Student: The target is a glyoxalase/bleomycin resistance/dioxygenase family protein from Aeromonadaceae.

Its sequence is: MFAFHHVTISVRELDTAEGFYRGLGFVPAYRWQDDEGQLQICHLRLGQALLELYCFRPVDDPELSAMPPWAHGFRLGLRHFALQVDDLDRALNALHGAGMLVDKPSPVKGQTCARYVFILDPDGNSVELLEGPLVEIQRPESDSLGR

The starting minibinder is: GKEEVKEQGIEVVKKLKEQVNPELKPLAEELLKLVENLKAETIDKIQVLSNKIFEEMGKIAFETGESEEQMIARTNLKSQMVQVIVMMKNEYLQ

The predicted pose of the binder on its target:
């Protein structure tokens, strides 16, 4: 009945953020701005996923407040979104070679055994790169819902 | 370590100085001086000045019409600067 539609992040400047996400494979789909120029919106598509960029004027957070999850995990609210990659090492090499990363982060193995890293967009928003398909949680035998 | 982060910051700001229009070179030089003298208490100033420079670069790019190649270079440089500032905070403030 429900389907996931999009995630929205705020950015300082649409063209800069769009350039970064195009480097991750997103394709521009839509732009809009209000008559007063106080809000601009950009939609970026990656397969079925939609990323919405908000650009407000004035900007209300000049600090780079986005930090790794271990630095800000205690703060309530949305944390980050994730992109699935087939081969994390290859993806990191490509992003580093394209100049999108100062240094290659070291992958971490999560509790689901999937490898992941966090990268930062030009505004400090955290983006997780997660290797492999989703790992389904094993259901208790007596509570199987069937498929 | 701290010396590696400082060196990475200097490298990124030198690239920035090469890319900015002459109008912005004084601000880029000021940013370079702050990074060359990196201290815990100057990281906020580095961040504020960096944000100002990239905001002005974006305005000039819009007014003069940047190419796709120029936009990609500017975008990558902004991403590198953000990454270095986070590295600075991790090394000096944690």
């Amino acid at each position: 009945m429900f389907a996931f539609h999009h995630v929205t992040i705020s950015v300082r400047e649409l063209d800069t953020a769009e350039g970064f996400y195009r480097g991750l494979g997103f394709v521009p789909a839509y732009r809009w701005q209000d008559d007063e120029g106080q809000l601009q919106i950009c939609h970026l598509r990656l397969g079925q996923a939609l990323l919405e960029l908000y650009c407000f004027r004035p900007v209300d957070d000049p600090e780079l407040s986005a930090m790794p999850p271990w630095a800000h995990g205690f703060r309530l609210g949305l944390r980050h979104f994730a992109l699935q990659v087939d081969d994390l090492d290859r993806a990191l090499n490509a992003l580093h070679g394209a100049g999108m990363l100062v240094d290659k982060p070291s992958p971490v193995k999560g509790q689901t055994c999937a490898r992941y890293v966090f990268i930062l967009d030009p505004d400090g928003n955290s983006v997780e790169l997660l290797e492999g398909p989703l790992v389904e949680i094993q259901r208790p035998e007596s509570d199987s819902l069937g498929r | 370590g701290k010396e590696e982060v400082k060196e990475q910051g200097i490298e990124v700001v030198k690239k920035l100085k090469e890319q900015v229009n002459p109008e912005l070179k004084p601000l880029a030089e000021e940013l370079l001086k702050l990074v060359e003298n990196l201290k815990a208490e100057t990281i906020d100033k580095i961040q504020v000045l960096s944000n100002k420079i990239f905001e002005e670069m974006g305005k000039i790019a819009f007014e003069t019409g940047e190419s796709e190649e120029q936009m990609i270079a500017r975008t990558n440089l902004k991403s590198q600067m953000v990454q270095v500032i986070v590295m600075m905070k991790n090394e000096y403030l944690q």

Tutor: All the structures and binding effects we discuss are computed predictions, not measurements.

Student: In the first round, should the binder mutation Gln8Lys be avoided?

Tutor: No, it boosts predicted binding. Gln8, in the binder's first helix, rests against target Val102. Lysine instead lies against target Asp103 and forms a salt bridge, so the added positive charge probably helps. Binder Met87, Lys89 and Asn90 also gain contacts with target Asp103, Leu64 and Ala66, respectively. This variant becomes the parent sequence, on which the next mutation is made.

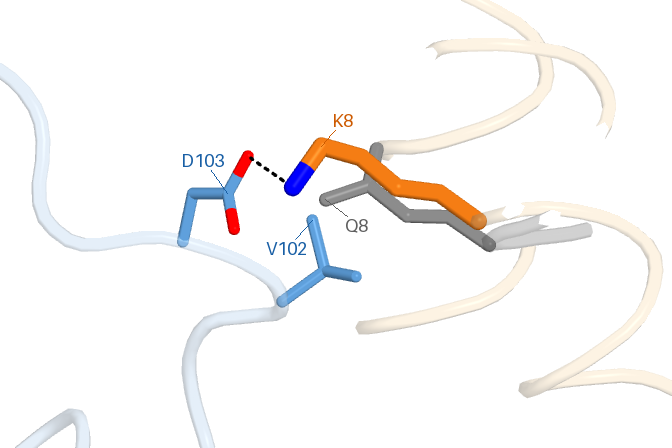
Gln8Lys beside target Val102 and Asp103, with the old side chain gray, the new one orange and target residues blue. In every panel, a dashed line is a polar contact in that particular model; some don't hold up in repeat predictions, and the text doesn't count them.

Student: Does Gln83Met make this a better binder?

Tutor: No, it is predicted to be far worse. Gln83, in the binder's fourth helix, hydrogen-bonds to the backbone of target Met100 and Val102 and touches Leu101 and Val102. Methionine is similar in size but lacks the amide that makes those bonds, which may explain the loss. The variant cannot be placed reliably on the target, so its own contacts are unknown.

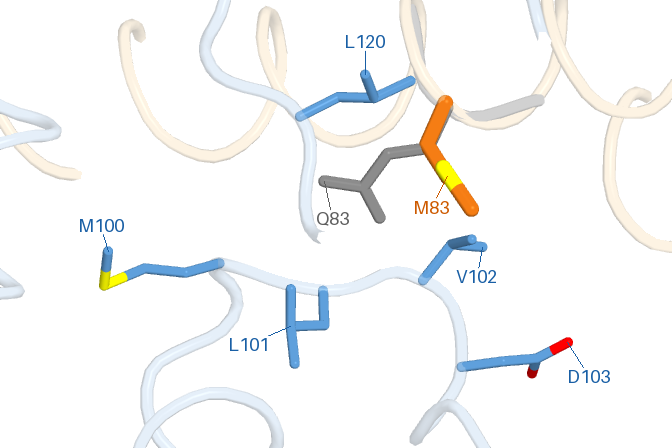
Gln83Met overlaid on the earlier design's pose, near target Met100, Leu101 and Val102.

Student: Does Lys89Trp reduce the binder's affinity for the target?

Tutor: Yes, modelled affinity decreases. Lys89, late in the fourth helix, touches target Leu64 and hydrogen-bonds to its backbone, whereas tryptophan finds no lasting partner. Nearby, binder Val86 picks up target Pro68, and binder Asn90 trades target Ala66 for Trp70, but these shifts apparently do not compensate. Lys89 stays.

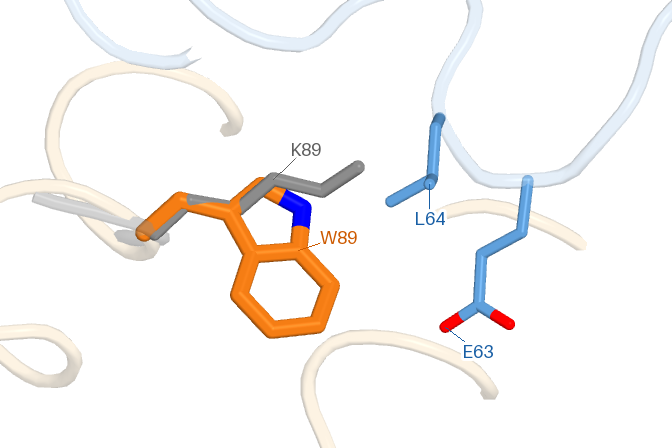
Lys89Trp with target Glu63 and Leu64.

Student: Does the Ser79Trp variant gain or lose affinity compared with the parent sequence?

Tutor: It loses a great deal of predicted affinity. Ser79, in the fourth helix, sits against target Phe20, and with tryptophan there, no dependable bound arrangement emerges. A likely reading is that a space suited to serine cannot hold a large ring system.

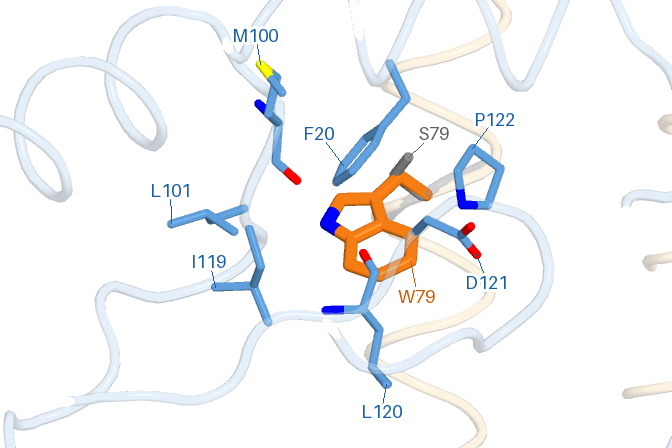
Ser79Trp overlaid on the earlier design's pose, among target Phe20, Met100, Leu120 and Pro122.

Student: Is Phe62Lys harmful or helpful?

Tutor: Helpful, according to the prediction. Phe62, in the binder's third helix, has no consistent contact with the target, while lysine reaches target Glu13 to form a salt bridge. A positive charge plausibly suits this acidic edge better than an aromatic ring does. Although binder Asn90 loses touch with target Ala66, Lys62 joins Lys8 in the parent sequence.

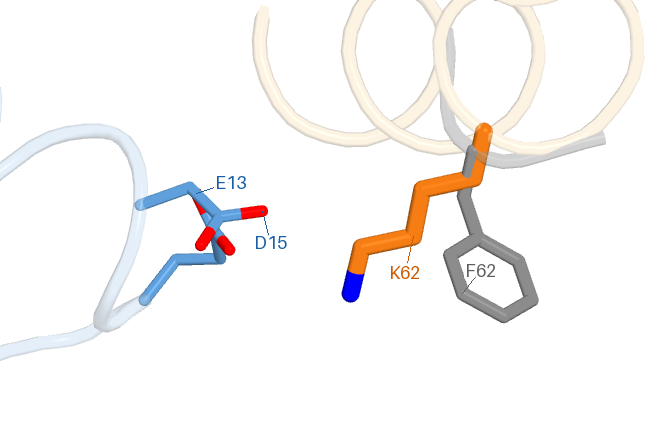
Phe62Lys with target Glu13 and Asp15.

Student: Should Asn76Gln be avoided?

Tutor: Yes, computed binding drops, so Asn76 stays. At this fourth-helix position, both amides hydrogen-bond to the backbone of target Ala98 and lie against Gly99 and Met100. Binder Lys8 even gains a contact with target Val102. Glutamine is one methylene longer, but the contacts do not explain the decline.

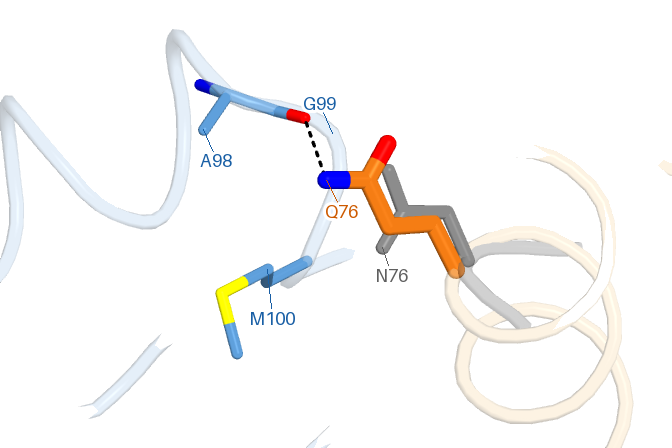
Asn76Gln with target Ala98, Gly99 and Met100.

Student: Does Ser79Tyr improve the binder?

Tutor: No, it is expected to bind far more weakly. Serine fits against target Phe20, but the tyrosine variant has no trustworthy placement. Tyrosine keeps a hydroxyl yet fares badly, as tryptophan does, which points to bulk as the problem.

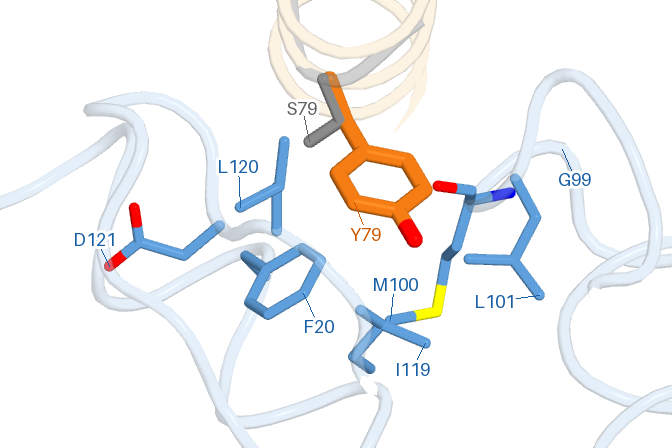
Ser79Tyr overlaid on the earlier design's pose, near target Phe20, Met100, Leu101 and Leu120.

Student: Does Lys89His reduce affinity?

Tutor: Yes, predicted affinity falls. In the current parent sequence, Lys89 only grazes target Glu63 and Leu64, and histidine settles against target Ala66 instead. Since the lysine's earlier hydrogen bond is absent here, losing it cannot account for both mutations at this position. A flexible, positive side chain may suit this acidic target loop better than either ring, though the contacts give only weak support.

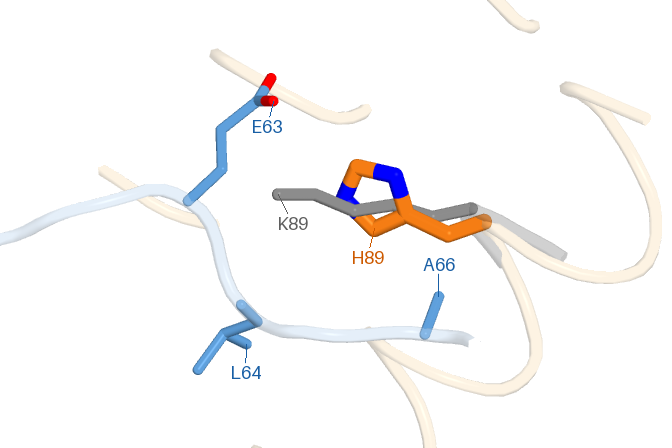
Lys89His with target Glu63, Leu64 and Ala66.

Student: Explain whether Gln94Ser gains or loses affinity relative to the parent sequence.

Tutor: Neither; computed affinity is about the same. Position 94 is the binder's last residue, in a loop, and neither glutamine nor serine engages the target persistently. That probably explains the indifference, and the mutation is not carried forward.

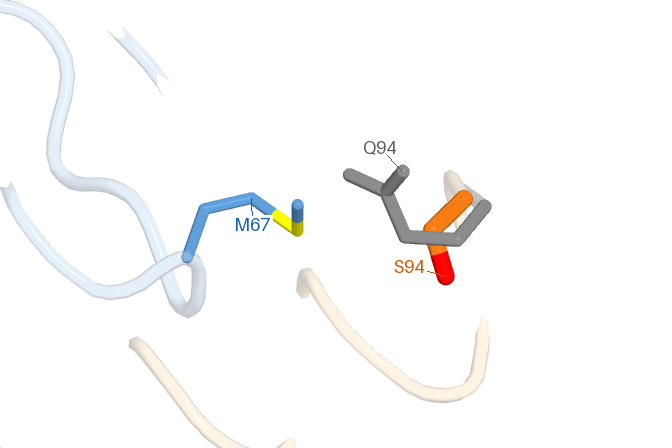
Gln94Ser with target Met67.

Student: Is Thr75Gly harmful or helpful?

Tutor: Helpful, and by a large predicted margin. Thr75, in the fourth helix, presses against target Thr16, Gly19 and Phe20, while glycine only brushes target Thr16, Phe20 and Pro122. Around it, binder Met71 gains target Glu18, binder Ile72 gains target Gly19, and binder Lys8 gains target Val102. Binder Asn76 and Gln83 give up contacts with target Gly99 and Leu101, respectively.

Glycine usually destabilizes a helix, but removing the branched side chain may let this one settle more comfortably against the target's helix. Gly75 enters the parent sequence.

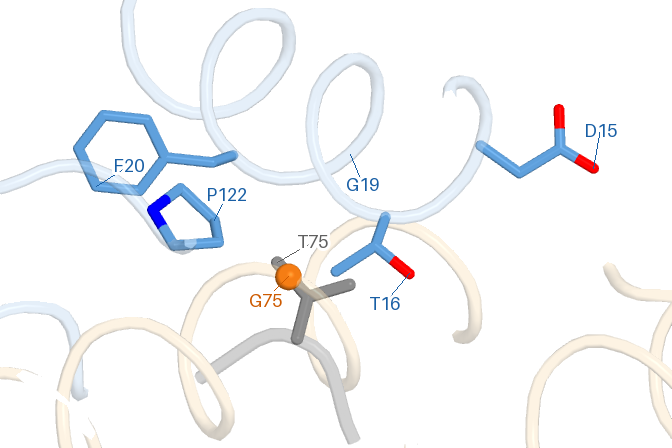
Thr75Gly with target Thr16, Gly19, Phe20 and Pro122.

Student: Should Arg74Val be avoided?

Tutor: Yes, modelled binding weakens. Arg74, next to the new glycine, forms a salt bridge with target Glu13 and a hydrogen bond with target Thr16. Valine is short and nonpolar, and merely skims Thr16. Losing those polar interactions is the likely cost, and Arg74 is retained.

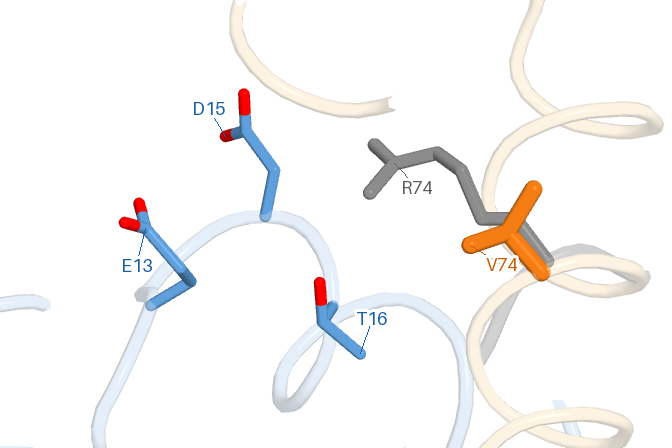
Arg74Val with target Glu13, Asp15 and Thr16.

Student: Does Met71His make this a better binder?

Tutor: No, it is predicted to be about the same. Met71, in the fourth helix, lies along target Asp15, Glu18 and Gly19. Histidine keeps those contacts and adds hydrogen bonds to target Arg22 and the backbone of Asp15 and Gly19. Binder Asn76 regains target Gly99, but binder Ile72 and Ser79 lose target Gly19 and Pro122, respectively. The changes may cancel, and new hydrogen bonds often just replace bonds to water. Met71 stays.

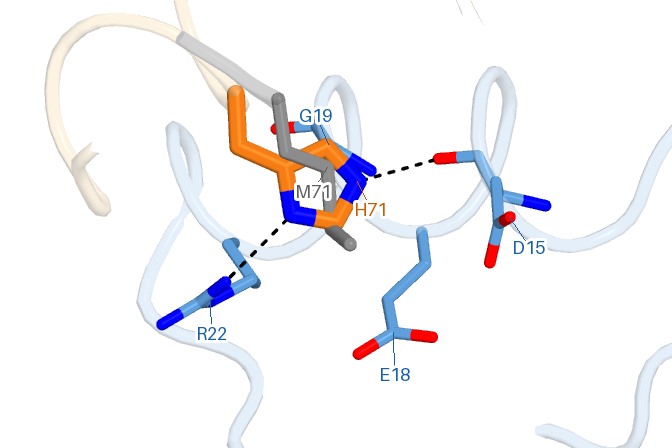
Met71His with target Asp15, Glu18, Gly19 and Arg22.

Student: Does Asn51Gln lower affinity for the target?

Tutor: No, computed affinity seems steady. Asn51, in the third helix, touches target Arg12 and hydrogen-bonds to target Asp61. Glutamine keeps only the Arg12 contact, and binder Val82 loses target Leu120. This suggests that the bond to Asp61 contributes little. The parent sequence is unchanged.

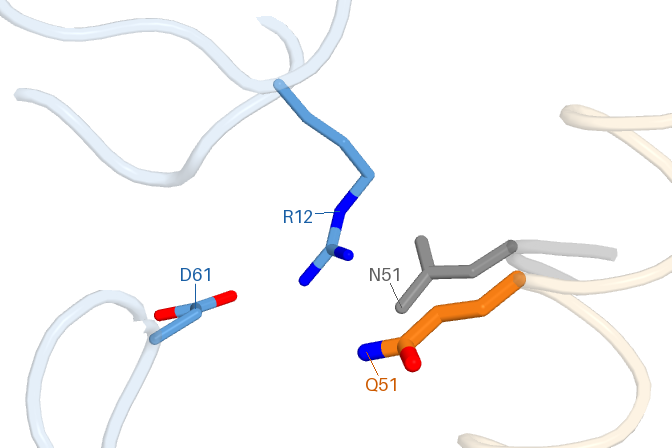
Asn51Gln with target Arg12 and Asp61.

Student: Does the Met71Arg variant gain or lose affinity?

Tutor: Neither; predicted affinity is roughly conserved. Where methionine touches target Asp15, Glu18 and Gly19, arginine rests on Asp15 and forms salt bridges with Asp15 and Glu18. It also approaches target Arg31, whose like charge may offset the benefit. With histidine neutral too, the position looks tolerant, and methionine remains.

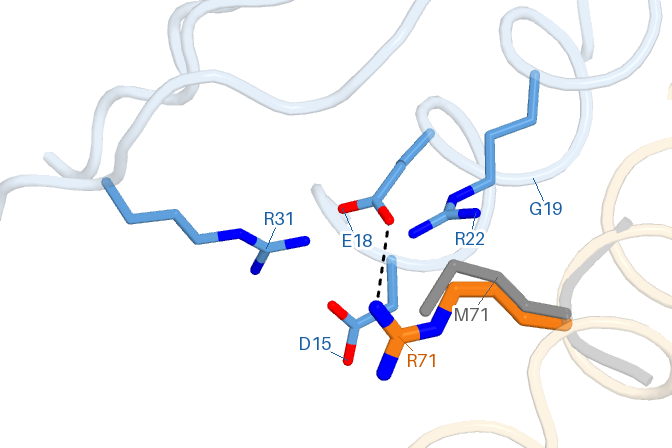
Met71Arg with target Asp15, Glu18, Gly19 and Arg31.

Student: Is Gln83Lys harmful or helpful?

Tutor: Very harmful, the prediction indicates. Binder Gln83 still hydrogen-bonds to the backbone of target Met100 and Val102, and now nestles against target Val102 and Leu120. The lysine variant yields no reliable complex. An amide can both donate and accept hydrogen bonds, whereas lysine only donates and brings a charge into nonpolar surroundings. Together with the methionine round, this suggests that the amide matters more than side-chain length alone.

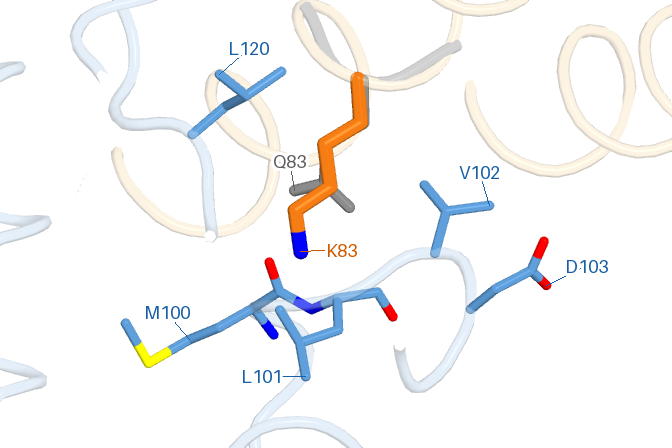
Gln83Lys overlaid on the earlier design's pose, near target Met100, Val102 and Leu120.

Student: With Gly75 now in the parent sequence, should Ser79Tyr be avoided?

Tutor: Yes, predicted binding again drops sharply. Here binder Ser79 touches target Phe20 and Pro122 and hydrogen-bonds to the backbone of target Leu120, while the tyrosine variant cannot be positioned with any certainty. Trimming the side chain one helical turn away apparently makes no room for a ring.

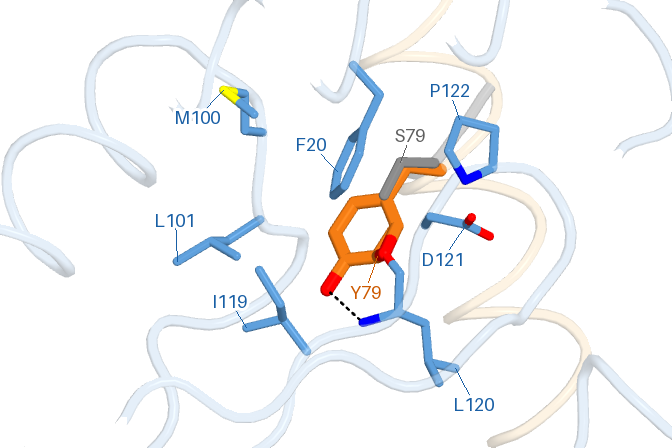
Ser79Tyr with target Phe20, Leu120 and Pro122.

Student: Which design comes out best overall?

Tutor: Gln8Lys/Phe62Lys/Thr75Gly, which is predicted to bind far better than the start and has a confidently modelled interface.

Its sequence is: GKEEVKEKGIEVVKKLKEQVNPELKPLAEELLKLVENLKAETIDKIQVLSNKIFEEMGKIAKETGESEEQMIARGNLKSQMVQVIVMMKNEYLQ

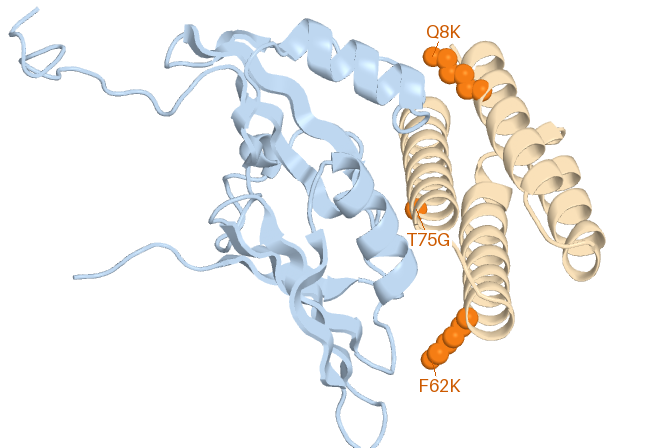
The final complex, with the target pale blue, the binder pale orange and the Gln8Lys/Phe62Lys/Thr75Gly positions as orange spheres.

Student: What does this target want from a binder?

Tutor: The predictions favor an interface carried mainly by the binder's fourth helix. They favor small residues facing target Phe20, with glycine at 75 and serine at 79, and glutamine at 83 to bond with the backbone of target Met100 and Val102. Asparagine is preferred to glutamine at 76. Binder Val82, Val84, Ile85, Val86 and Met87 cover a nonpolar surface including target Leu64, Val102 and Leu120, though no round tests them.

Around that core, the predictions favor positive side chains: Lys8 by target Asp103, Arg74 by target Glu13, and Lys89 by the target loop containing Leu64. Lys62 is favored too, although its salt bridge to target Glu13 does not persist in the final model. Binder positions 51, 71 and 94 tolerate the mutations tried, with no expected gain. The predictions argue against large aromatic residues at 79, methionine or lysine at 83, valine at 74, and tryptophan or histidine at 89.